Q: The target is acyl carrier protein from Lactobacillaceae: MTRAEIFDKIADIIADRFETDRDQINEQLNFKKDLDADSIDFVEFVLELEDTFNAEISDEDAEKLMTVGEVVDYIVAHQTEDK

The starting nanobody, numbered sequentially, is: EVQLVESGGGLVQAGDSLRLSCTASGRIDSRGAMAWFRQAPGKEREFVSVIYRRISPTDYADSVRGRFSISADSAKNTVYLQMNSLKPEDTAVYYCAVRVSPHIRGYLEESAYDHWGQGTQVTVSS

Co-folded model of the target and the binder:
């Protein structure tokens, strides 16, 4: 998947889970500051990322992801292309 | 084919402590959440506490916050509910529940959970 395609999928997930307008979602958006995500909200988001991208995101790595852009970068760096 | 078995219920006095256990017999998705609900006589089943298996965030019903503590032992597929400072109002059948799908939203409603135990009775006499 291209970086743009990965961003689009992540933005769709965020818009749905956090009830946020798709147009307001950009890479600088911060989960805690801008979305008021609590720890349960964030864990459920991480689990959906794992399902969507067929990925495993360690709890340590997940706790470092503060912005949408950081999530996109993480998926780009860890995506597999052997399918 | 997932089975949840609660244990640890019993009769205690107000102010006592009791620890409930819930063990999964079979395959439970490690990505899910495990919760306790309770049902007092003549009442609807209500949320008590939840713990997620990832990052392990927790939440509690206001009526038990500060008195009850949920924890998990992922190696044993077991969740615990430590109940301190028990009150007669805590008398209920306590049910263990598990949610395995991240696509289900919320955790306070019974519909958020796929599998349920048969319950364990807790009776707190005054």
């Amino acid at each position: 998947m291209t970086r743009a395609e990965i961003f689009d999928k992540i933005a769709d997930i965020i818009a749905d889970r956090f009830e946020t307008d798709r147009d307001q979602i950009n890479e600088q958006l911060n989960f805690k500051k801008d979305l008021d995500a609590d720890s349960i909200d964030f864990v459920e988001f991480v689990l959906e990322l794992e399902d969507t991208f067929n990925a495993e995101i360690s709890d340590e790595d997940a706790e470092k992801l503060m912005t949408v852009g950081e999530v996109v970068d993480y998926i780009v760096a860890h995506q597999t292309e052997d399918k | 084919e997932v089975q949840l078995v609660e244990s640890g219920g019993g009769l205690v006095q107000a102010g006592d402590s009791l620890r409930l256990s819930c063990t999964a017999s079979g395959r439970i998705d490690s990505r899910g959440a495990m919760a306790w609900f309770r049902q007092a006589p003549g009442k609807e089943r209500e949320f008590v506490s939840v713990i997620y298996r990832r990052i392990s965030p927790t939440d509690y019903a206001d009526s038990v916050r500060g008195r009850f503590s949920i924890s998990a032992d992922s190696a044993k597929n077991t969740v615990y509910l430590q109940m301190n400072s028990l009150k007669p109002e805590d008398t209920a059948v306590y049910y263990c529940a598990v949610r395995v799908s991240p696509h289900i939203r919320g955790y306070l409603e019974e519909s958020a959970y796929d599998h349920w135990g048969q319950g364990t009775q807790v009776t707190v006499s005054s």

A: All structures and binding outcomes here come from computational prediction, not measurement.

Q: What does Y52F+P102L do?

A: It is predicted to weaken binding. Originally, Y52 in CDR2 rests against target I40, V43 and E44 and hydrogen bonds to E44, while P102 in CDR3 meets target L47. The variant cannot be placed reliably, so contacts offer no explanation and neither edit can be singled out.

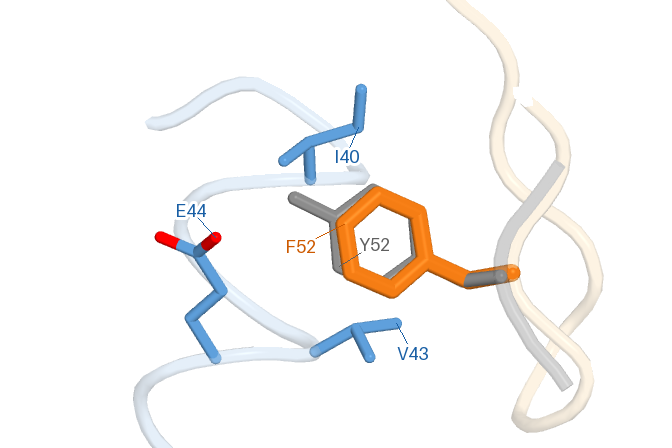
Y52F beside target I40, V43 and E44, with the old side chain gray, the new one orange and target residues blue. Dashes in these pictures mark polar contacts in a single prediction; the description keeps to bonds found in a majority of the models.

Q: And I55L, in CDR2?

A: This edit is predicted to strengthen binding, and it becomes the incumbent. Leucine keeps isoleucine's contacts with target V43 and D59, including the backbone hydrogen bond to D59, and also reaches E63. Branching farther from the backbone may suit this patch. Elsewhere, binder R105 gains a salt bridge to target E48, and binder P102 eases off target L47.

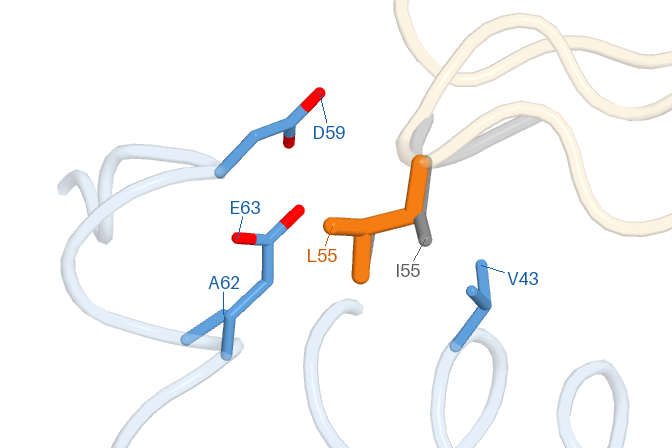
I55L with target V43, D59, A62 and E63.

Q: How does Y52W+R99K fare?

A: Predicted binding stays about the same, so the incumbent stands. Tryptophan covers target I40, V43 and E44 without tyrosine's hydrogen bond. Lysine in CDR3 preserves arginine's salt bridge to target E44, and binder P102 picks up target R17, L47 and E48. Gains and losses may cancel.

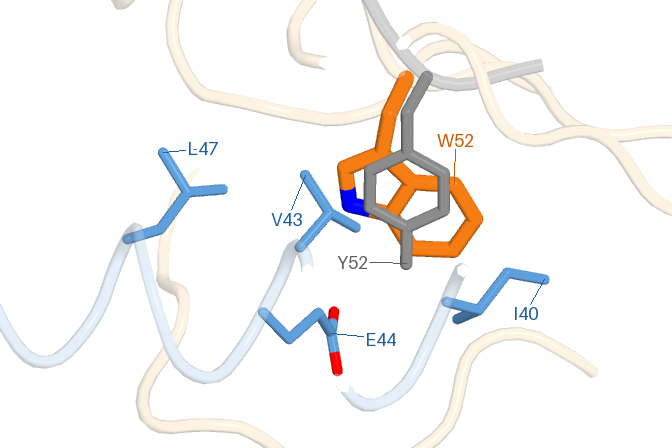
Y52W with target I40, V43, E44 and L47.

Q: What about Y107V, in CDR3?

A: Binding is predicted to weaken. Tyrosine lies against target I40, whereas valine only grazes I40 and E44, probably being too short to cover that hydrophobic spot. The salt bridge from binder R105 to target E48 also goes.

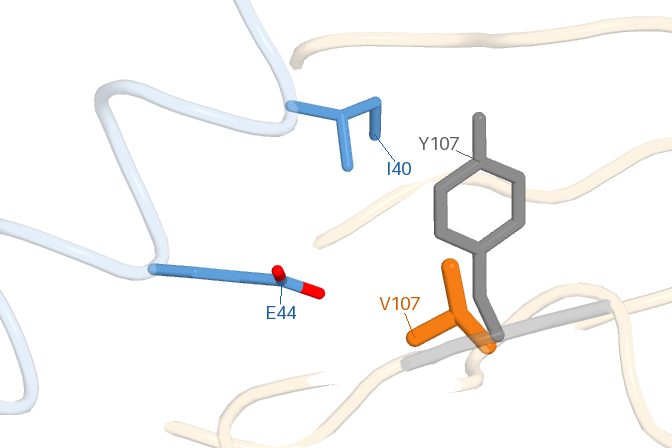
Y107V with target I40 and E44.

Q: What happens with Y52L?

A: It is expected to weaken binding. Leucine still meets target I40, V43 and E44 but cannot hydrogen bond to E44. Binder L55 also loses its backbone bond to target D59, and the binder's own D59 comes near target D38, a like charge. Hydrophobic contact alone seems insufficient at 52.

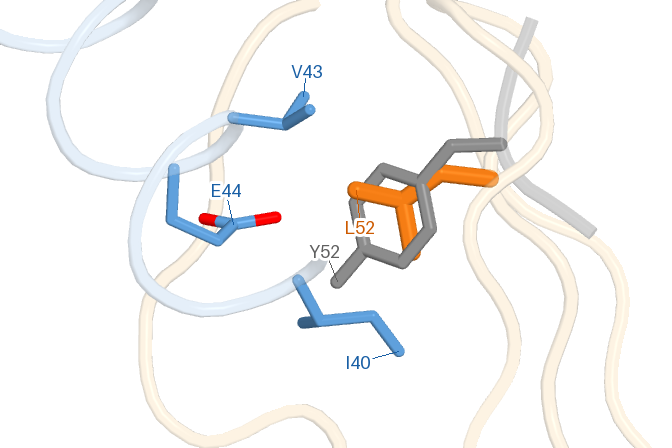
Y52L with target I40, V43 and E44.

Q: And Y52F alone?

A: The prediction is weaker binding. Without the hydroxyl, the ring touches only target I40, giving up V43 and E44. Since the tryptophan variant holds level without the E44 hydrogen bond, that bond may matter chiefly for seating a smaller ring.

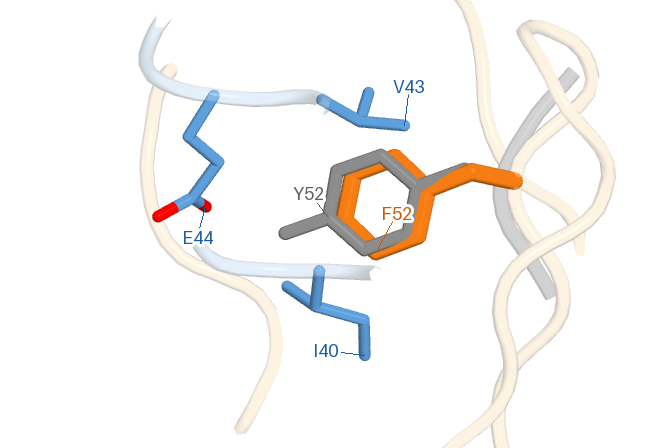
Y52F with target I40, V43 and E44.

Q: What comes of P57A+P102W?

A: The pair is predicted to strengthen binding greatly and is carried forward with I55L. Alanine in CDR2 keeps proline's contacts with target S39, I40 and V43. Where P102 only brushes target D51, tryptophan lies against E44 and L47, hydrogen bonds to D51 and makes a backbone hydrogen bond with R17. Its broad ring and polar NH plausibly suit a hydrophobic patch edged with acids, though the edits are not separated here.

Binder V50, Y52 and L55 also gain target I40, L47 and A62, respectively. Binder R105 gives up its salt bridges to target D16 and E48, along with its like-charge approach to R17.

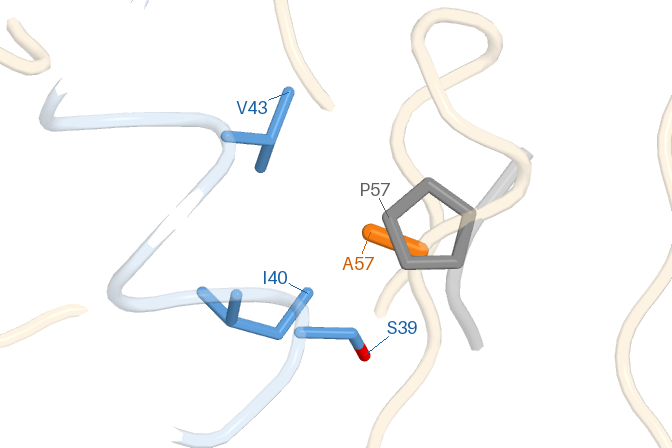
P57A with target S39, I40 and V43.

Q: What does I104Y do in CDR3?

A: It is predicted to weaken binding. Isoleucine has no lasting contact, while tyrosine hydrogen bonds to target D16 and leans on E48. Other contacts shift: some form, but binder R31 in CDR1 loses its salt bridge to target D51, and binder V50 and L55 leave target I40 and F42. The added bulk may disturb a better arrangement.

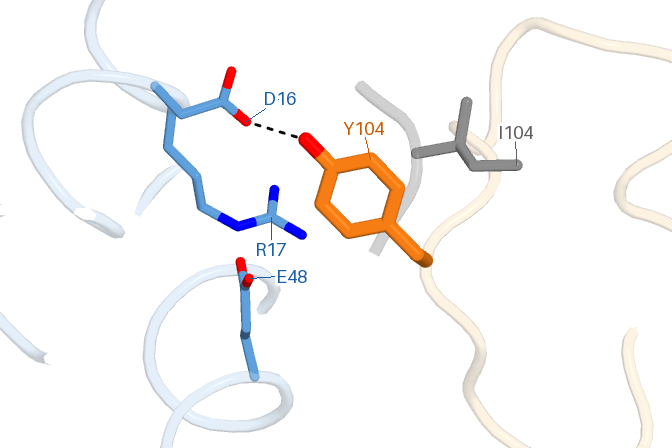
I104Y with target D16, R17 and E48.

Q: And R99K+Y107F?

A: Weaker binding is predicted. Lysine retains the salt bridge to target E44, and phenylalanine stays against target I40. The one evident loss is between binder W102 and target E44, which says little about which edit is responsible.

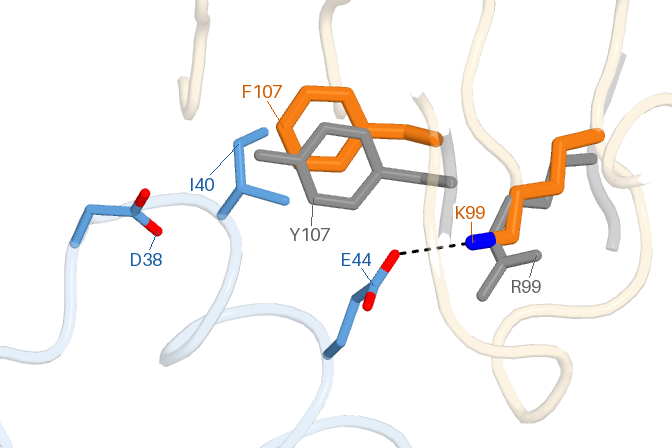
Y107F and R99K with target D38, I40 and E44.

Q: How about W102P+G106L?

A: This variant is predicted to weaken binding sharply. Proline keeps only target L47, forfeiting tryptophan's contacts with R17, E44 and D51. CDR3 position 106 has no steady contact as glycine or leucine. Losing tryptophan is the likely cause, although replacing a flexible glycine could also strain the loop.

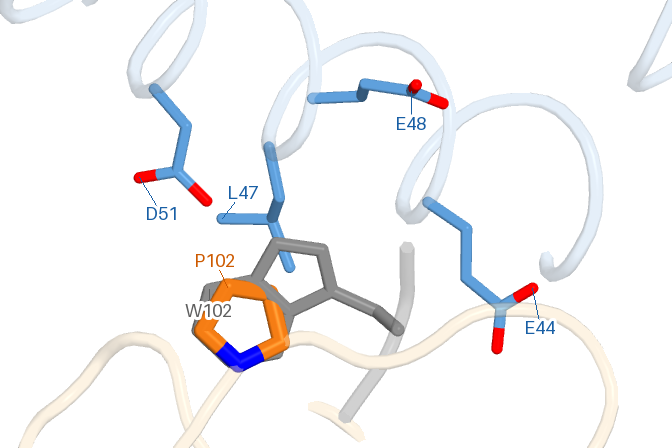
W102P with target E44, L47, E48 and D51.

Q: What follows from E109S?

A: Predicted binding is essentially unchanged, and the edit is not kept. Neither side chain at this CDR3 position engages the target steadily, which may be why removing a negative charge brings no benefit against this acidic protein.

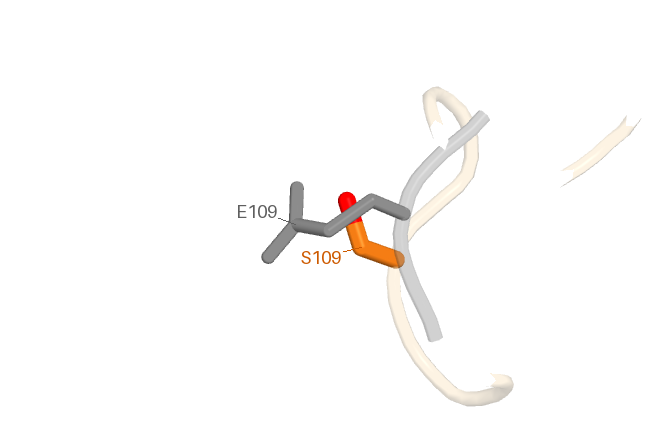
E109S, with no target residue near enough to draw.

Q: And L55G+R99K?

A: Together they are predicted to weaken binding greatly. Glycine keeps the backbone hydrogen bond to target D59 but loses leucine's packing against F42, V43, D59, A62 and E63. Binder V50, R54 and A57 lose packing too, while R105 regains target D16 and E48. Lysine still pairs with target E44, so the missing leucine is the likelier cause.

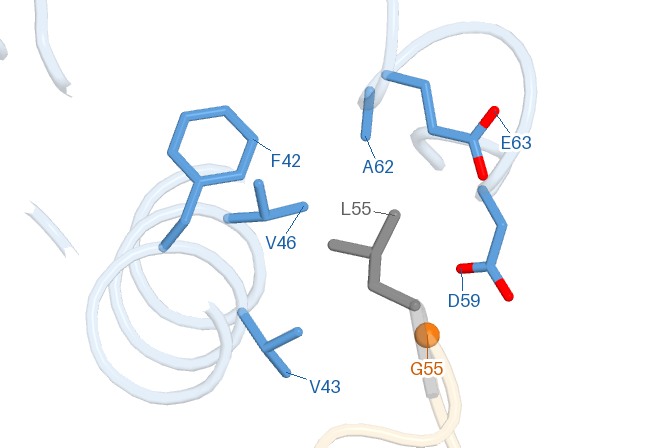
L55G with target F42, V43, V46, D59, A62 and E63.

Q: What does H103S do in CDR3?

A: Binding is expected to weaken. Histidine only skims target R17 and E48, and serine makes no steady contact. Next door, binder W102 loses its hydrogen bonds to target R17 and D51 and forms one to E44, while binder V50 leaves target I40. The histidine may help position the tryptophan.

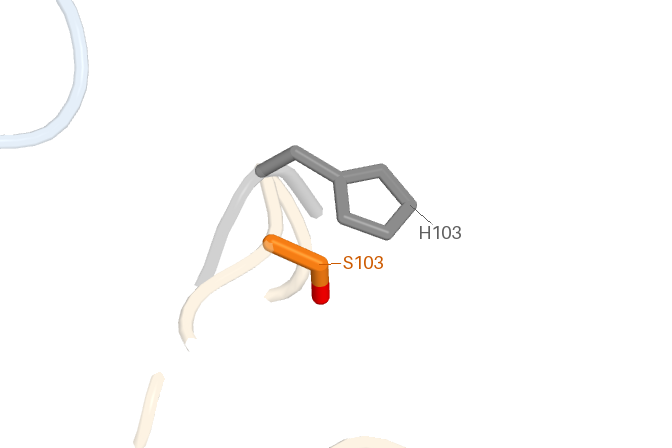
H103S, with the old binder overlaid on the new pose and no target residue near enough to draw.

Q: And H103Y?

A: It makes little difference to predicted binding, so histidine stays. Tyrosine brushes target R17 and E48 just as lightly. Set beside serine, this suggests that a ring at 103 supports the loop.

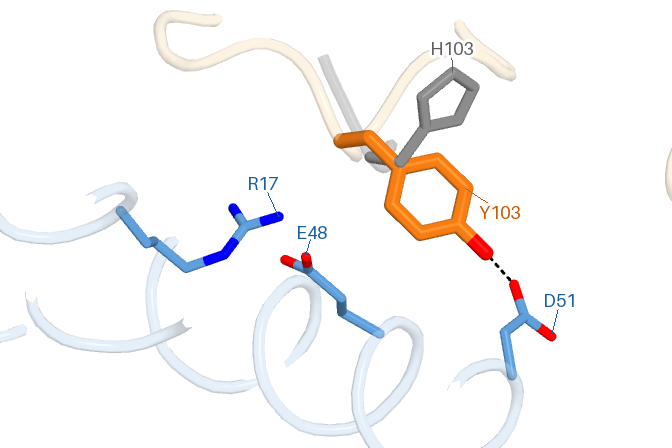
H103Y with target R17, E48 and D51.

Q: What about L55I+R105S?

A: The pair is predicted to weaken binding substantially. Isoleucine holds target F42, V43 and D59 but misses A62 and E63. In the incumbent, binder R105 lies along target R17 and E19 and forms a salt bridge with E19; serine does neither. Binder V50 and W102 also lose target I40 and E44, respectively. Both edits may contribute.

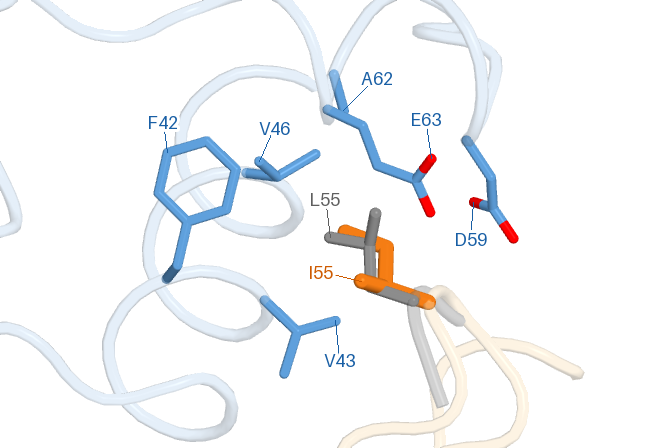
L55I with target F42, V43, V46, D59, A62 and E63.

Q: How does A57F+R99P fare?

A: Much weaker binding is predicted. Phenylalanine touches only target I40, whereas alanine also fits against S39 and V43, suggesting little room there. Proline removes the salt bridge to target E44. Among other shifts, binder L55 loses target A62 and binder W102 its backbone bond with target R17. Either edit could account for the decline.

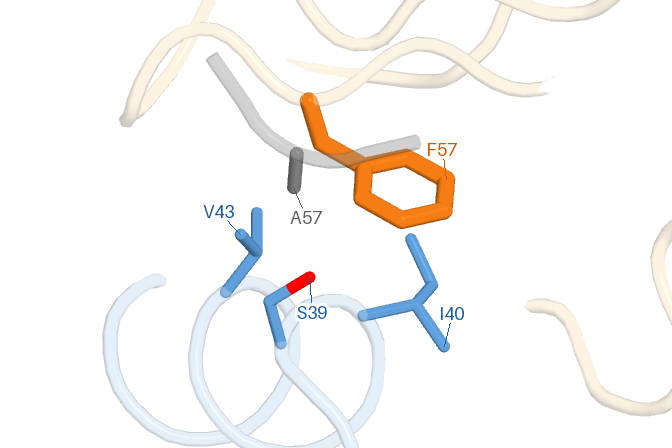
A57F with target S39, I40 and V43.

Q: And R53D+R99K?

A: Predicted binding holds about level, and the incumbent remains. R53 in CDR2 only grazes target D59, and aspartate has no steady contact, which may explain why the charge reversal is tolerated. Lysine again pairs with target E44, while binder R105 trades target E19 for F18 and a salt bridge to D41.

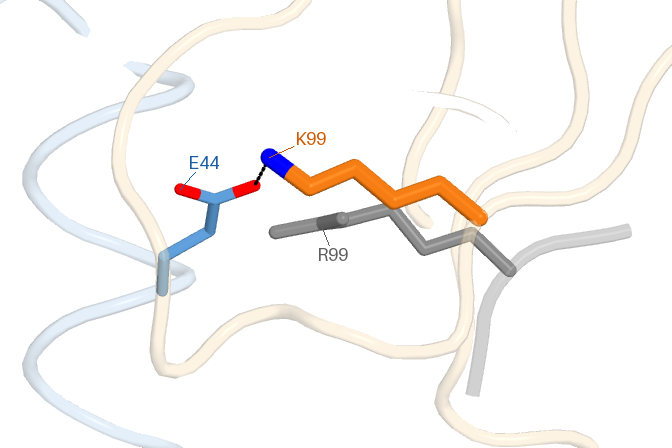
R99K with target E44.

Q: Which design comes out best overall?

A: The one carrying I55L+P57A+P102W. It is predicted to bind far more strongly than the start, with moderate confidence in the modelled interface.

Its sequence is: EVQLVESGGGLVQAGDSLRLSCTASGRIDSRGAMAWFRQAPGKEREFVSVIYRRLSATDYADSVRGRFSISADSAKNTVYLQMNSLKPEDTAVYYCAVRVSWHIRGYLEESAYDHWGQGTQVTVSS

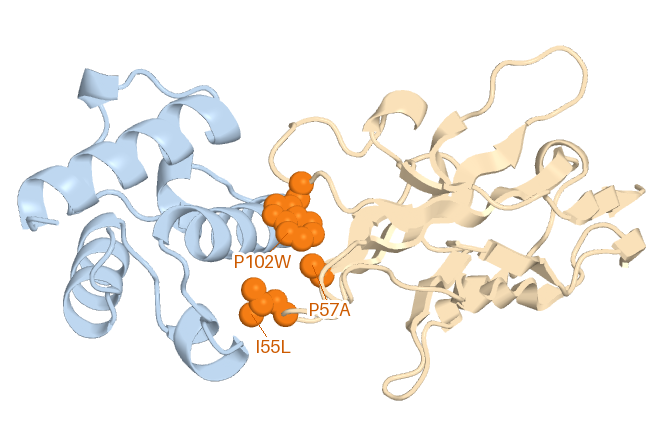
The final complex, with the target pale blue, the binder pale orange and side chains that differ from the start as orange spheres.

Q: What does this target want from a binder?

A: The predictions favor covering its helical hydrophobic patch of I40, F42, V43 and L47 while pairing with the surrounding acids. On the binder, that means tyrosine at 52, with tryptophan possibly tolerated; leucine at 55 to reach target A62 and E63; a compact residue at 57; tryptophan at 102 between target E44 and D51; and tyrosine at 107 over target I40. A ring at 103 appears to help indirectly.

Positive side chains complete the modelled interface. Binder R31 pairs with target E50 and D51, and binder R54 with target E50 and D59, though neither is varied. Binder R99 pairs with target E44, where lysine keeps the bridge without evident advantage, and R105 moves among acidic partners.

The predictions disfavor phenylalanine or leucine at binder position 52, serine at 103, tyrosine at 104 and valine at 107. On the less direct evidence of paired edits, they also argue against shrinking 55 or 102, putting a bulky ring at 57, or removing the positive charge at 99 or 105.